# Side-chain edits in a minibinder against a CRM domain-containing protein

Target, a CRM domain-containing protein: MPINPDRKKQFRTIGHKLNPIVTIAGNGLSEGVVAELTRALDDHELIKVKLALAEREERKLVVEELAELPGVEIIQEIGKVVLLYKPNKKANPKLSNLHRN

Starting minibinder, 94 residues: SDRAVERALSPSQRRFLAEQLRRYARAFARRRGRSNPEIIAKRYDIFLRLLRRYAREVGDRRFERLIERRRAEAARRPPRDPARVIRRFARLLE

The predicted pose of the binder on its target:
Amino acid sequence: MPINPDRKKQFRTIGHKLNPIVTIAGNGLSEGVVAELTRALDDHELIKVKLALAEREERKLVVEELAELPGVEIIQEIGKVVLLYKPNKKANPKLSNLHRN
Amino acid sequence: SDRAVERALSPSQRRFLAEQLRRYARAFARRRGRSNPEIIAKRYDIFLRLLRRYAREVGDRRFERLIERRRAEAARRPPRDPARVIRRFARLLE
């Protein structure tokens, strides 16, 4: 389901306070990184990712690949950081960064 | 003479890389018609540089050399449809 604009804005506000928990380095979306992203998104639904890639155009291309991962939406991209969302109806409320109230 | 089996990607590495290439192909296809040829050529070279980095990490020197040949060819004659070229790469891996 596409995220509506108000919820996306809410996610950006929540994401501002998050620390990066996954780093994508020079090897890009390697198998290990994809597995790490999958676990993090399953647990937290909204995560911040650091793009430790020197060239801006490399970062842009990697973000475009991220957007092609199943169910993943790019909420925000600023500098070397990207905010990723993947909903998980079965997420543990204590782990999800989208915990209500 | 020659070295029969070089550092080759494993079957699981090939499958993962093929799926990754299909993701890149979709990304390139999404901006089809939205970017001028110079931008497309630049993005394709960046894609090949990322792929070369992966080849270096896994130690597949034949794959690395293939990527460098593709980079040189693309510098002289950039592909008009990178998504199609990338999909062909993915098929060759599987």

The site combined a target loop, Ala25 to Ser30, with the helix carrying Glu31 and Val34 and an acidic stretch from Glu55 to Leu69, where glutamates surrounded Leu61 and Val62. The binder faced it with helices 2 and 3. All structures and outcomes here were computed, so even the plausible effects remain unmeasured predictions.

Each variant was made from the working design, the best one up to that point, and compared with it. All edits were in the binder.

## 1. p.Phe16Asp and p.Arg30Met

In helix 2, Phe16 lay against target Ser30, Glu31 and Val34, and Arg30 formed a salt bridge with target Glu68. There was reason to expect much weaker binding after these edits. No reliable pose emerged. Aspartate probably removed packing and repelled target Glu31, though the loss of arginine's charge may also have mattered.

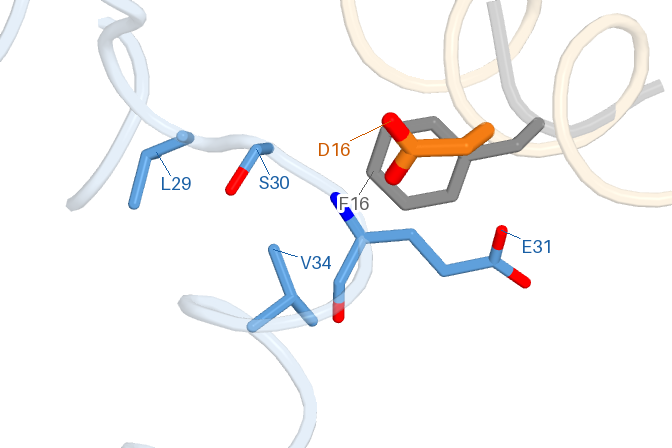
Overlay of p.Phe16Asp on the earlier pose, with the old side chain gray, the new one orange, and target Leu29, Ser30, Glu31 and Val34 blue. Dashes in these pictures mark polar contacts in a single prediction; only those that persist from model to model count as bonds in the text.

## 2. p.Ala27Leu and p.Arg84Asp

Ala27 in helix 2 touched target Glu64, while Arg84 in helix 5 had no lasting target contact. This variant was predicted to be a weaker binder than the working design. Leu27 also reached target Glu68, but binder Arg26 and Phe28 lost their packing against target Glu68 and Leu61, respectively. Leucine may have crowded its neighbors, or the more negative charge may have suited the acidic site poorly.

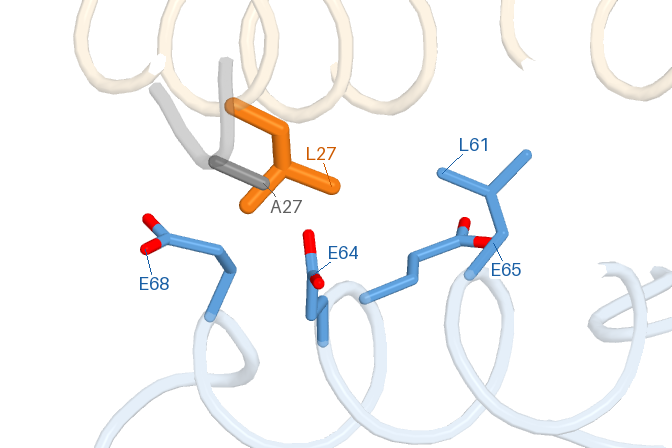
Edit p.Ala27Leu with target Leu61, Glu64, Glu65 and Glu68.

## 3. p.Tyr24Leu and p.Arg53Glu

Tyr24 in helix 2 covered target Leu61 and hydrogen-bonded to target Glu65. Arg53 in helix 3 bonded to the target's Gly26 backbone and paired with its Glu58. Under these edits, the modelled interface became far weaker. The binder could not be placed with confidence. Leucine lacks tyrosine's ring and hydroxyl, and glutamate reverses a charge, so either could have been responsible.

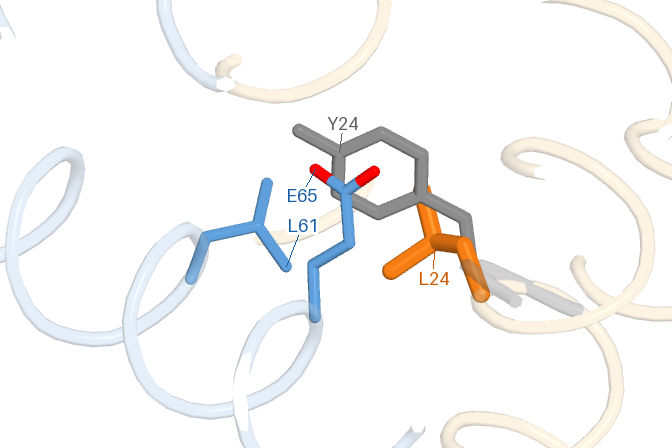
Overlay of p.Tyr24Leu on the earlier pose, with target Leu61 and Glu65.

## 4. p.Arg53Gly

This edit removed the side chain that reached target Gly26 and Glu58. There was reason to expect stronger binding, and the variant became the working design. Gly53 only grazed target Asn27. The lost contacts did not explain the gain, but a bulky arginine may have fitted awkwardly against the loop.

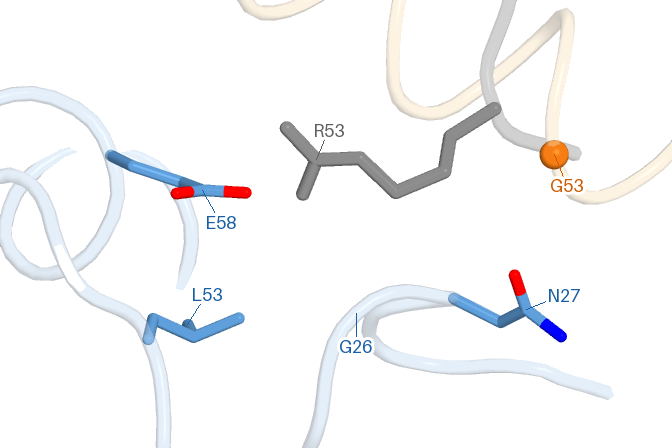
Edit p.Arg53Gly with target Gly26, Asn27 and Glu58.

## 5. p.Gln20Asn and p.Arg31Asn

In helix 2, Gln20 hydrogen-bonded to the target's Leu29 backbone and Glu65, and Arg31 paired with target Glu64, close to target Lys60. The variant was a much weaker binder in the prediction. Asn20 kept both hydrogen bonds but lost its packing against target Glu65, while Asn31 offered target Glu64 only a hydrogen bond. Shorter reach and the missing salt bridge were both plausible causes.

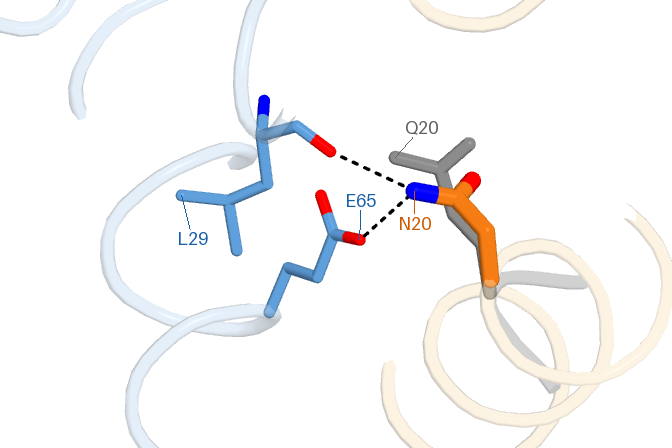
Edit p.Gln20Asn with target Leu29 and Glu65.

## 6. p.Phe16Tyr

A hydroxyl was added to the ring resting on target Ser30, Glu31 and Val34. Under this edit, the computed interface became far weaker. No dependable pose remained, suggesting that this spot had no room for the hydroxyl or could not satisfy it once buried.

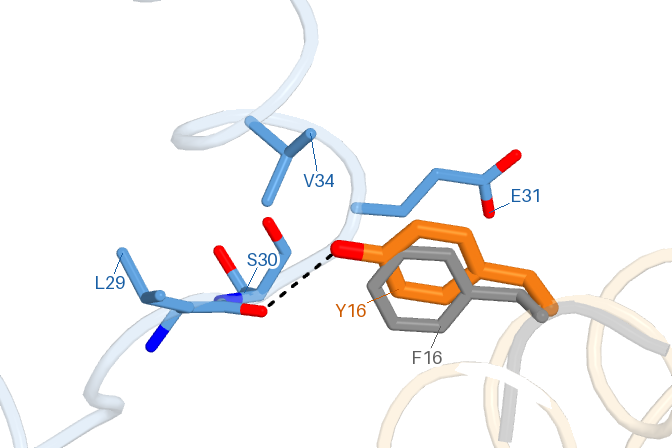
Overlay-style close-up of p.Phe16Tyr with target Ser30, Glu31 and Val34.

## 7. p.Arg23Asn and p.Tyr54Arg

Arg23 in helix 2 formed a salt bridge with target Glu65 and lay along target Glu68 and Leu69. Tyr54 in helix 3 brushed target Glu31. Much weaker binding was to be expected from this pair. Asn23 touched only target Glu68, while Arg54 reached the target's Leu29 backbone and Ser30. The new loop contacts apparently could not replace what the old residues had supplied.

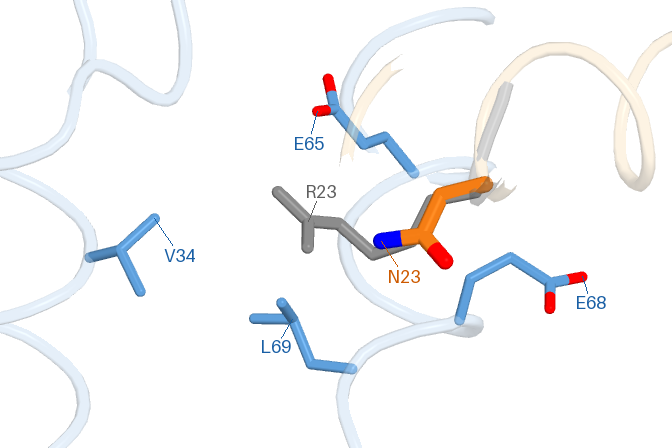
Edit p.Arg23Asn with target Glu65, Glu68 and Leu69.

## 8. p.Arg26Lys

Arg26 in helix 2 leaned on target Glu68 and formed a salt bridge with it. The variant was about level with the working design in predicted binding and was not kept. Lys26 retained only the packing, perhaps at little cost because binder Arg30 could pair with the same glutamate.

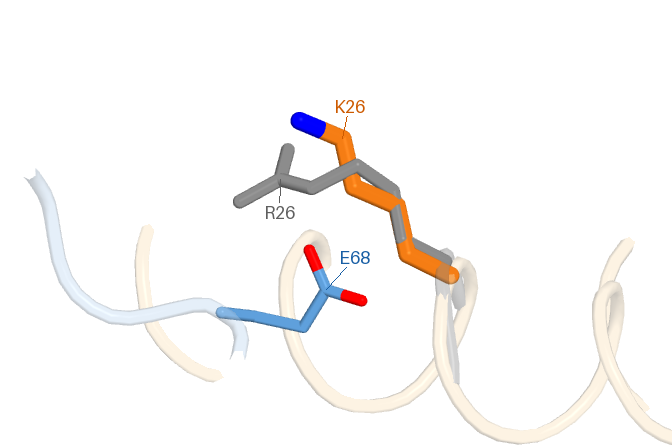
Edit p.Arg26Lys with target Glu68.

## 9. p.Phe16Leu and p.Glu57Val

Phe16 sat against target Ser30, Glu31 and Val34, while binder Glu57 in helix 3 skimmed target Asn27 and Ser30. Under these edits, the predicted interface weakened greatly. The pose was again uncertain. Leucine may have filled the ring's space poorly, although valine's share could not be separated.

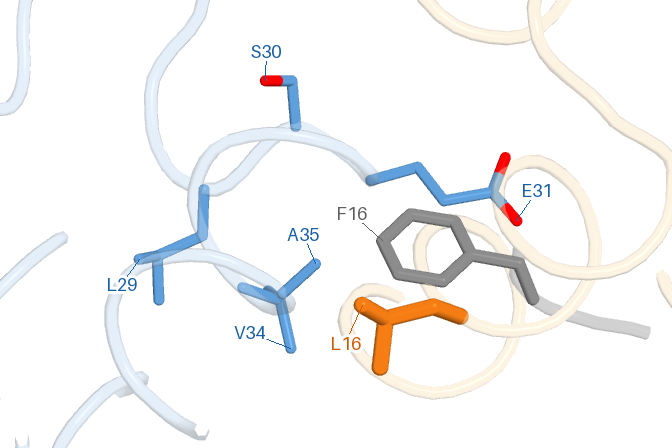
Overlay of p.Phe16Leu on the earlier pose, with target Ser30, Glu31 and Val34.

## 10. p.Ala27Ile

The methyl group of Ala27 reached only target Glu64. There was reason to expect that isoleucine strengthened binding, and it was carried forward. Ile27 met target Glu64, Glu65 and Glu68, probably covering their nonpolar stems. Binder Phe28 again lost contact with target Leu61, but binder Arg26 kept the packing it had lost in the leucine variant.

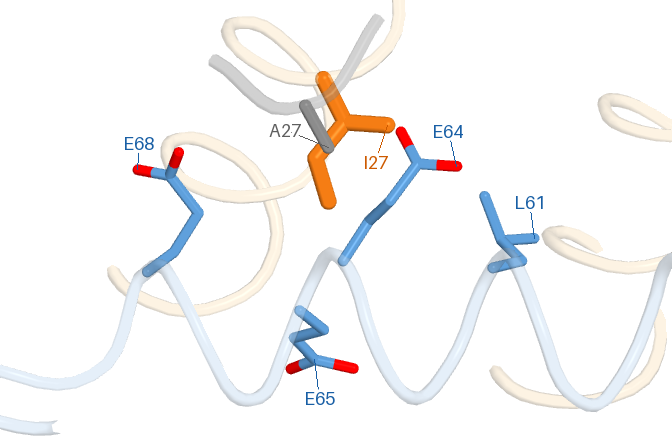
Edit p.Ala27Ile with target Glu64, Glu65 and Glu68.

## 11. p.Val58His

Val58 in helix 3 had no consistent contact with the target. The variant was computed to bind about as well as the working design and was set aside. Binder His58 and Tyr54 both gained hydrogen bonds to target Glu31, which may have done little more than replace bonds to water.

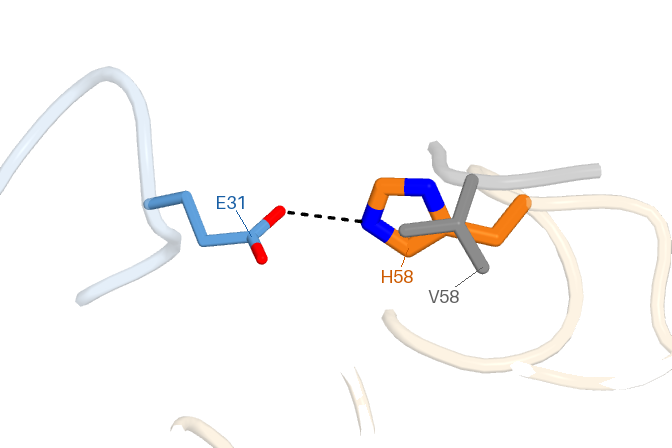
Edit p.Val58His with target Glu31.

## 12. p.Tyr24Glu and p.Glu57Arg

Tyr24 spanned target Leu61 and Glu65, and binder Glu57 lightly touched target Asn27 and Ser30. Under these edits, the modelled interface became much weaker. No trustworthy pose was found. Exchanging a ring for a carboxylate beside target Glu65 was a likely cause, though the arginine was not tested alone.

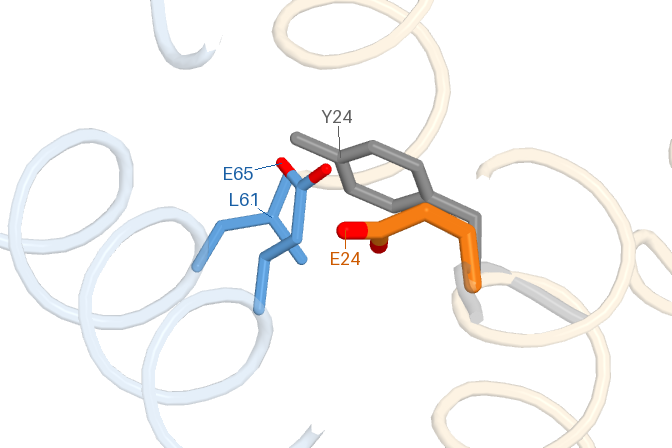
Overlay of p.Tyr24Glu on the earlier pose, with target Leu61 and Glu65.

## 13. p.Ile46Met

Ile46 in helix 3 nestled among target Glu57, Glu58 and Leu61. There was reason to expect far weaker binding with methionine. Met46 lay against target Glu55 and Glu58 instead, while binder Leu50 gained contacts with target Glu58, Leu61 and Val62. The branched isoleucine probably fitted this patch better than a flexible chain did.

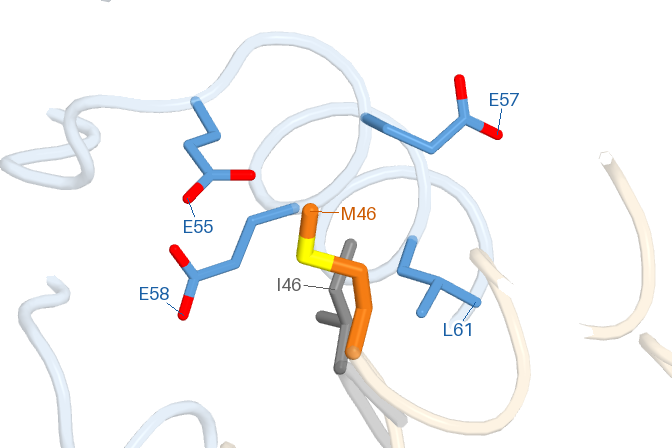
Edit p.Ile46Met with target Glu55, Glu57, Glu58 and Leu61.

## 14. p.Glu6Leu

Glu6 in helix 1 lay away from the target. This variant differed little from the working design in predicted binding and was not retained. Leu6 also stayed out of contact, which probably explained the result, although binder Tyr54 gained a hydrogen bond to target Glu31.

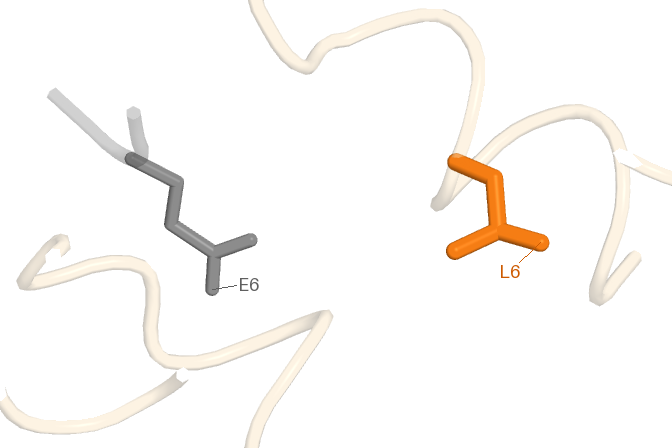
Edit p.Glu6Leu, with the old binder laid onto the new pose and no target residue near enough to draw.

## 15. p.Glu6Leu and p.Val58His

Neither Glu6 nor Val58 had a steady partner on the target. With both edits, the predicted interface became stronger, and both entered the working design. Binder His58 and Tyr54 hydrogen-bonded to target Glu31, binder Leu50 met target Val62, and Leu6 remained distant. The contacts did not clearly explain why the pair helped when neither edit had alone.

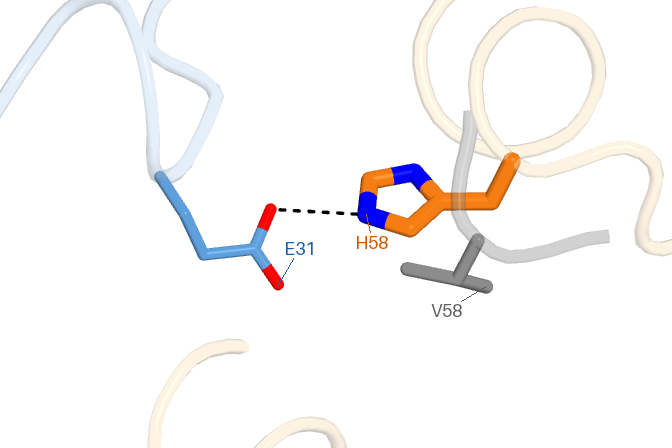
Edit p.Val58His with target Glu31.

## 16. p.Tyr24Val and p.Gly53Ser

Tyr24 engaged target Leu61 and Glu65, while Gly53 just reached target Gly26 and Asn27. These edits could be expected to weaken binding. Val24 kept only packing against target Glu65, which lost its salt bridge to binder Arg23 and its packing with binder Gln20. Ser53 bonded to the target's Gly26 backbone, and binder Arg49 paired with target Glu58. The losses along helix 2 probably outweighed these gains.

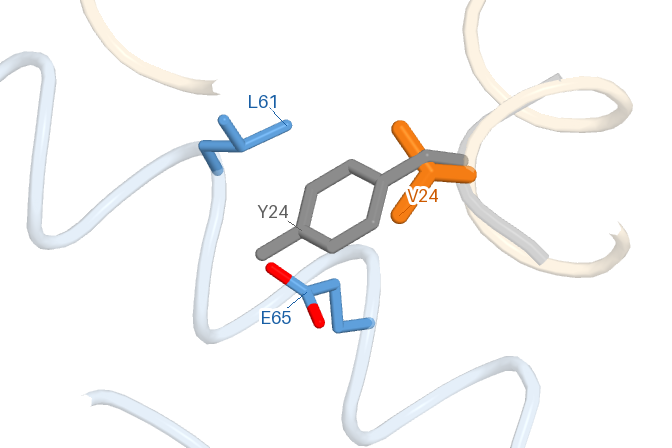
Edit p.Tyr24Val with target Leu61 and Glu65.

## 17. p.Gln20Met

Gln20 linked the target's Leu29 backbone and Glu65 through hydrogen bonds. The variant was predicted to bind much like the working design and was not adopted. Met20 made only glancing contact with both residues. Those hydrogen bonds therefore seemed to add little net strength, or methionine's similar length compensated.

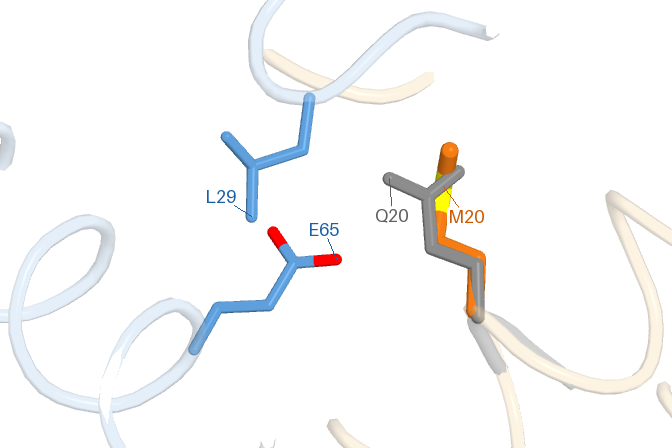
Edit p.Gln20Met with target Leu29 and Glu65.

## The final design and what the target favors

The best design carried p.Glu6Leu, p.Ala27Ile, p.Arg53Gly and p.Val58His. It had a confidently modelled interface and was predicted to bind far better than the start.

Final sequence: SDRAVLRALSPSQRRFLAEQLRRYARIFARRRGRSNPEIIAKRYDIFLRLLRGYAREHGDRRFERLIERRRAEAARRPPRDPARVIRRFARLLE

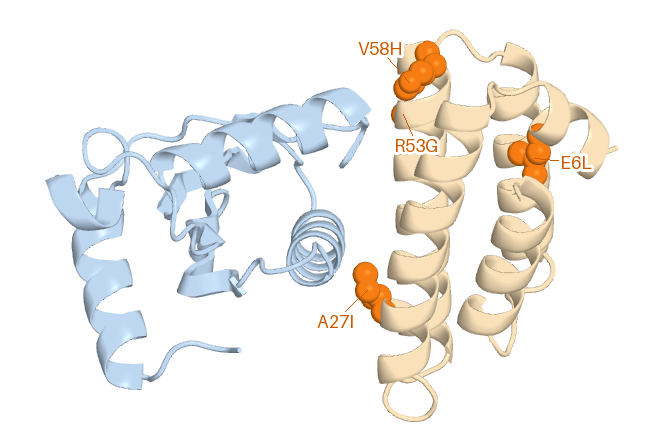
The whole final complex, with the target pale blue, the binder pale orange, and side chains that differ from the start as orange spheres.

The predictions favored closely fitted hydrophobic side chains: Phe16 against target Val34, Tyr24 across target Leu61 and Glu65, Ile46 beside target Leu61, and Ile27 over the target's glutamates. Around them, binder Arg23, Arg26, Arg30, Arg31, Arg43 and Arg49 matched the acidic surface. Near the target loop, glycine was favored over arginine at binder position 53, and binder His58 joined Tyr54 at target Glu31, helping only alongside Leu6.

Lysine at binder position 26 and methionine at 20 were tolerated. The clearest things to avoid were tyrosine at 16 and methionine at 46. Paired edits also argued, less directly, against other replacements of Phe16, giving up the Tyr24 ring, or exchanging Arg23 or Arg31 for a short neutral side chain.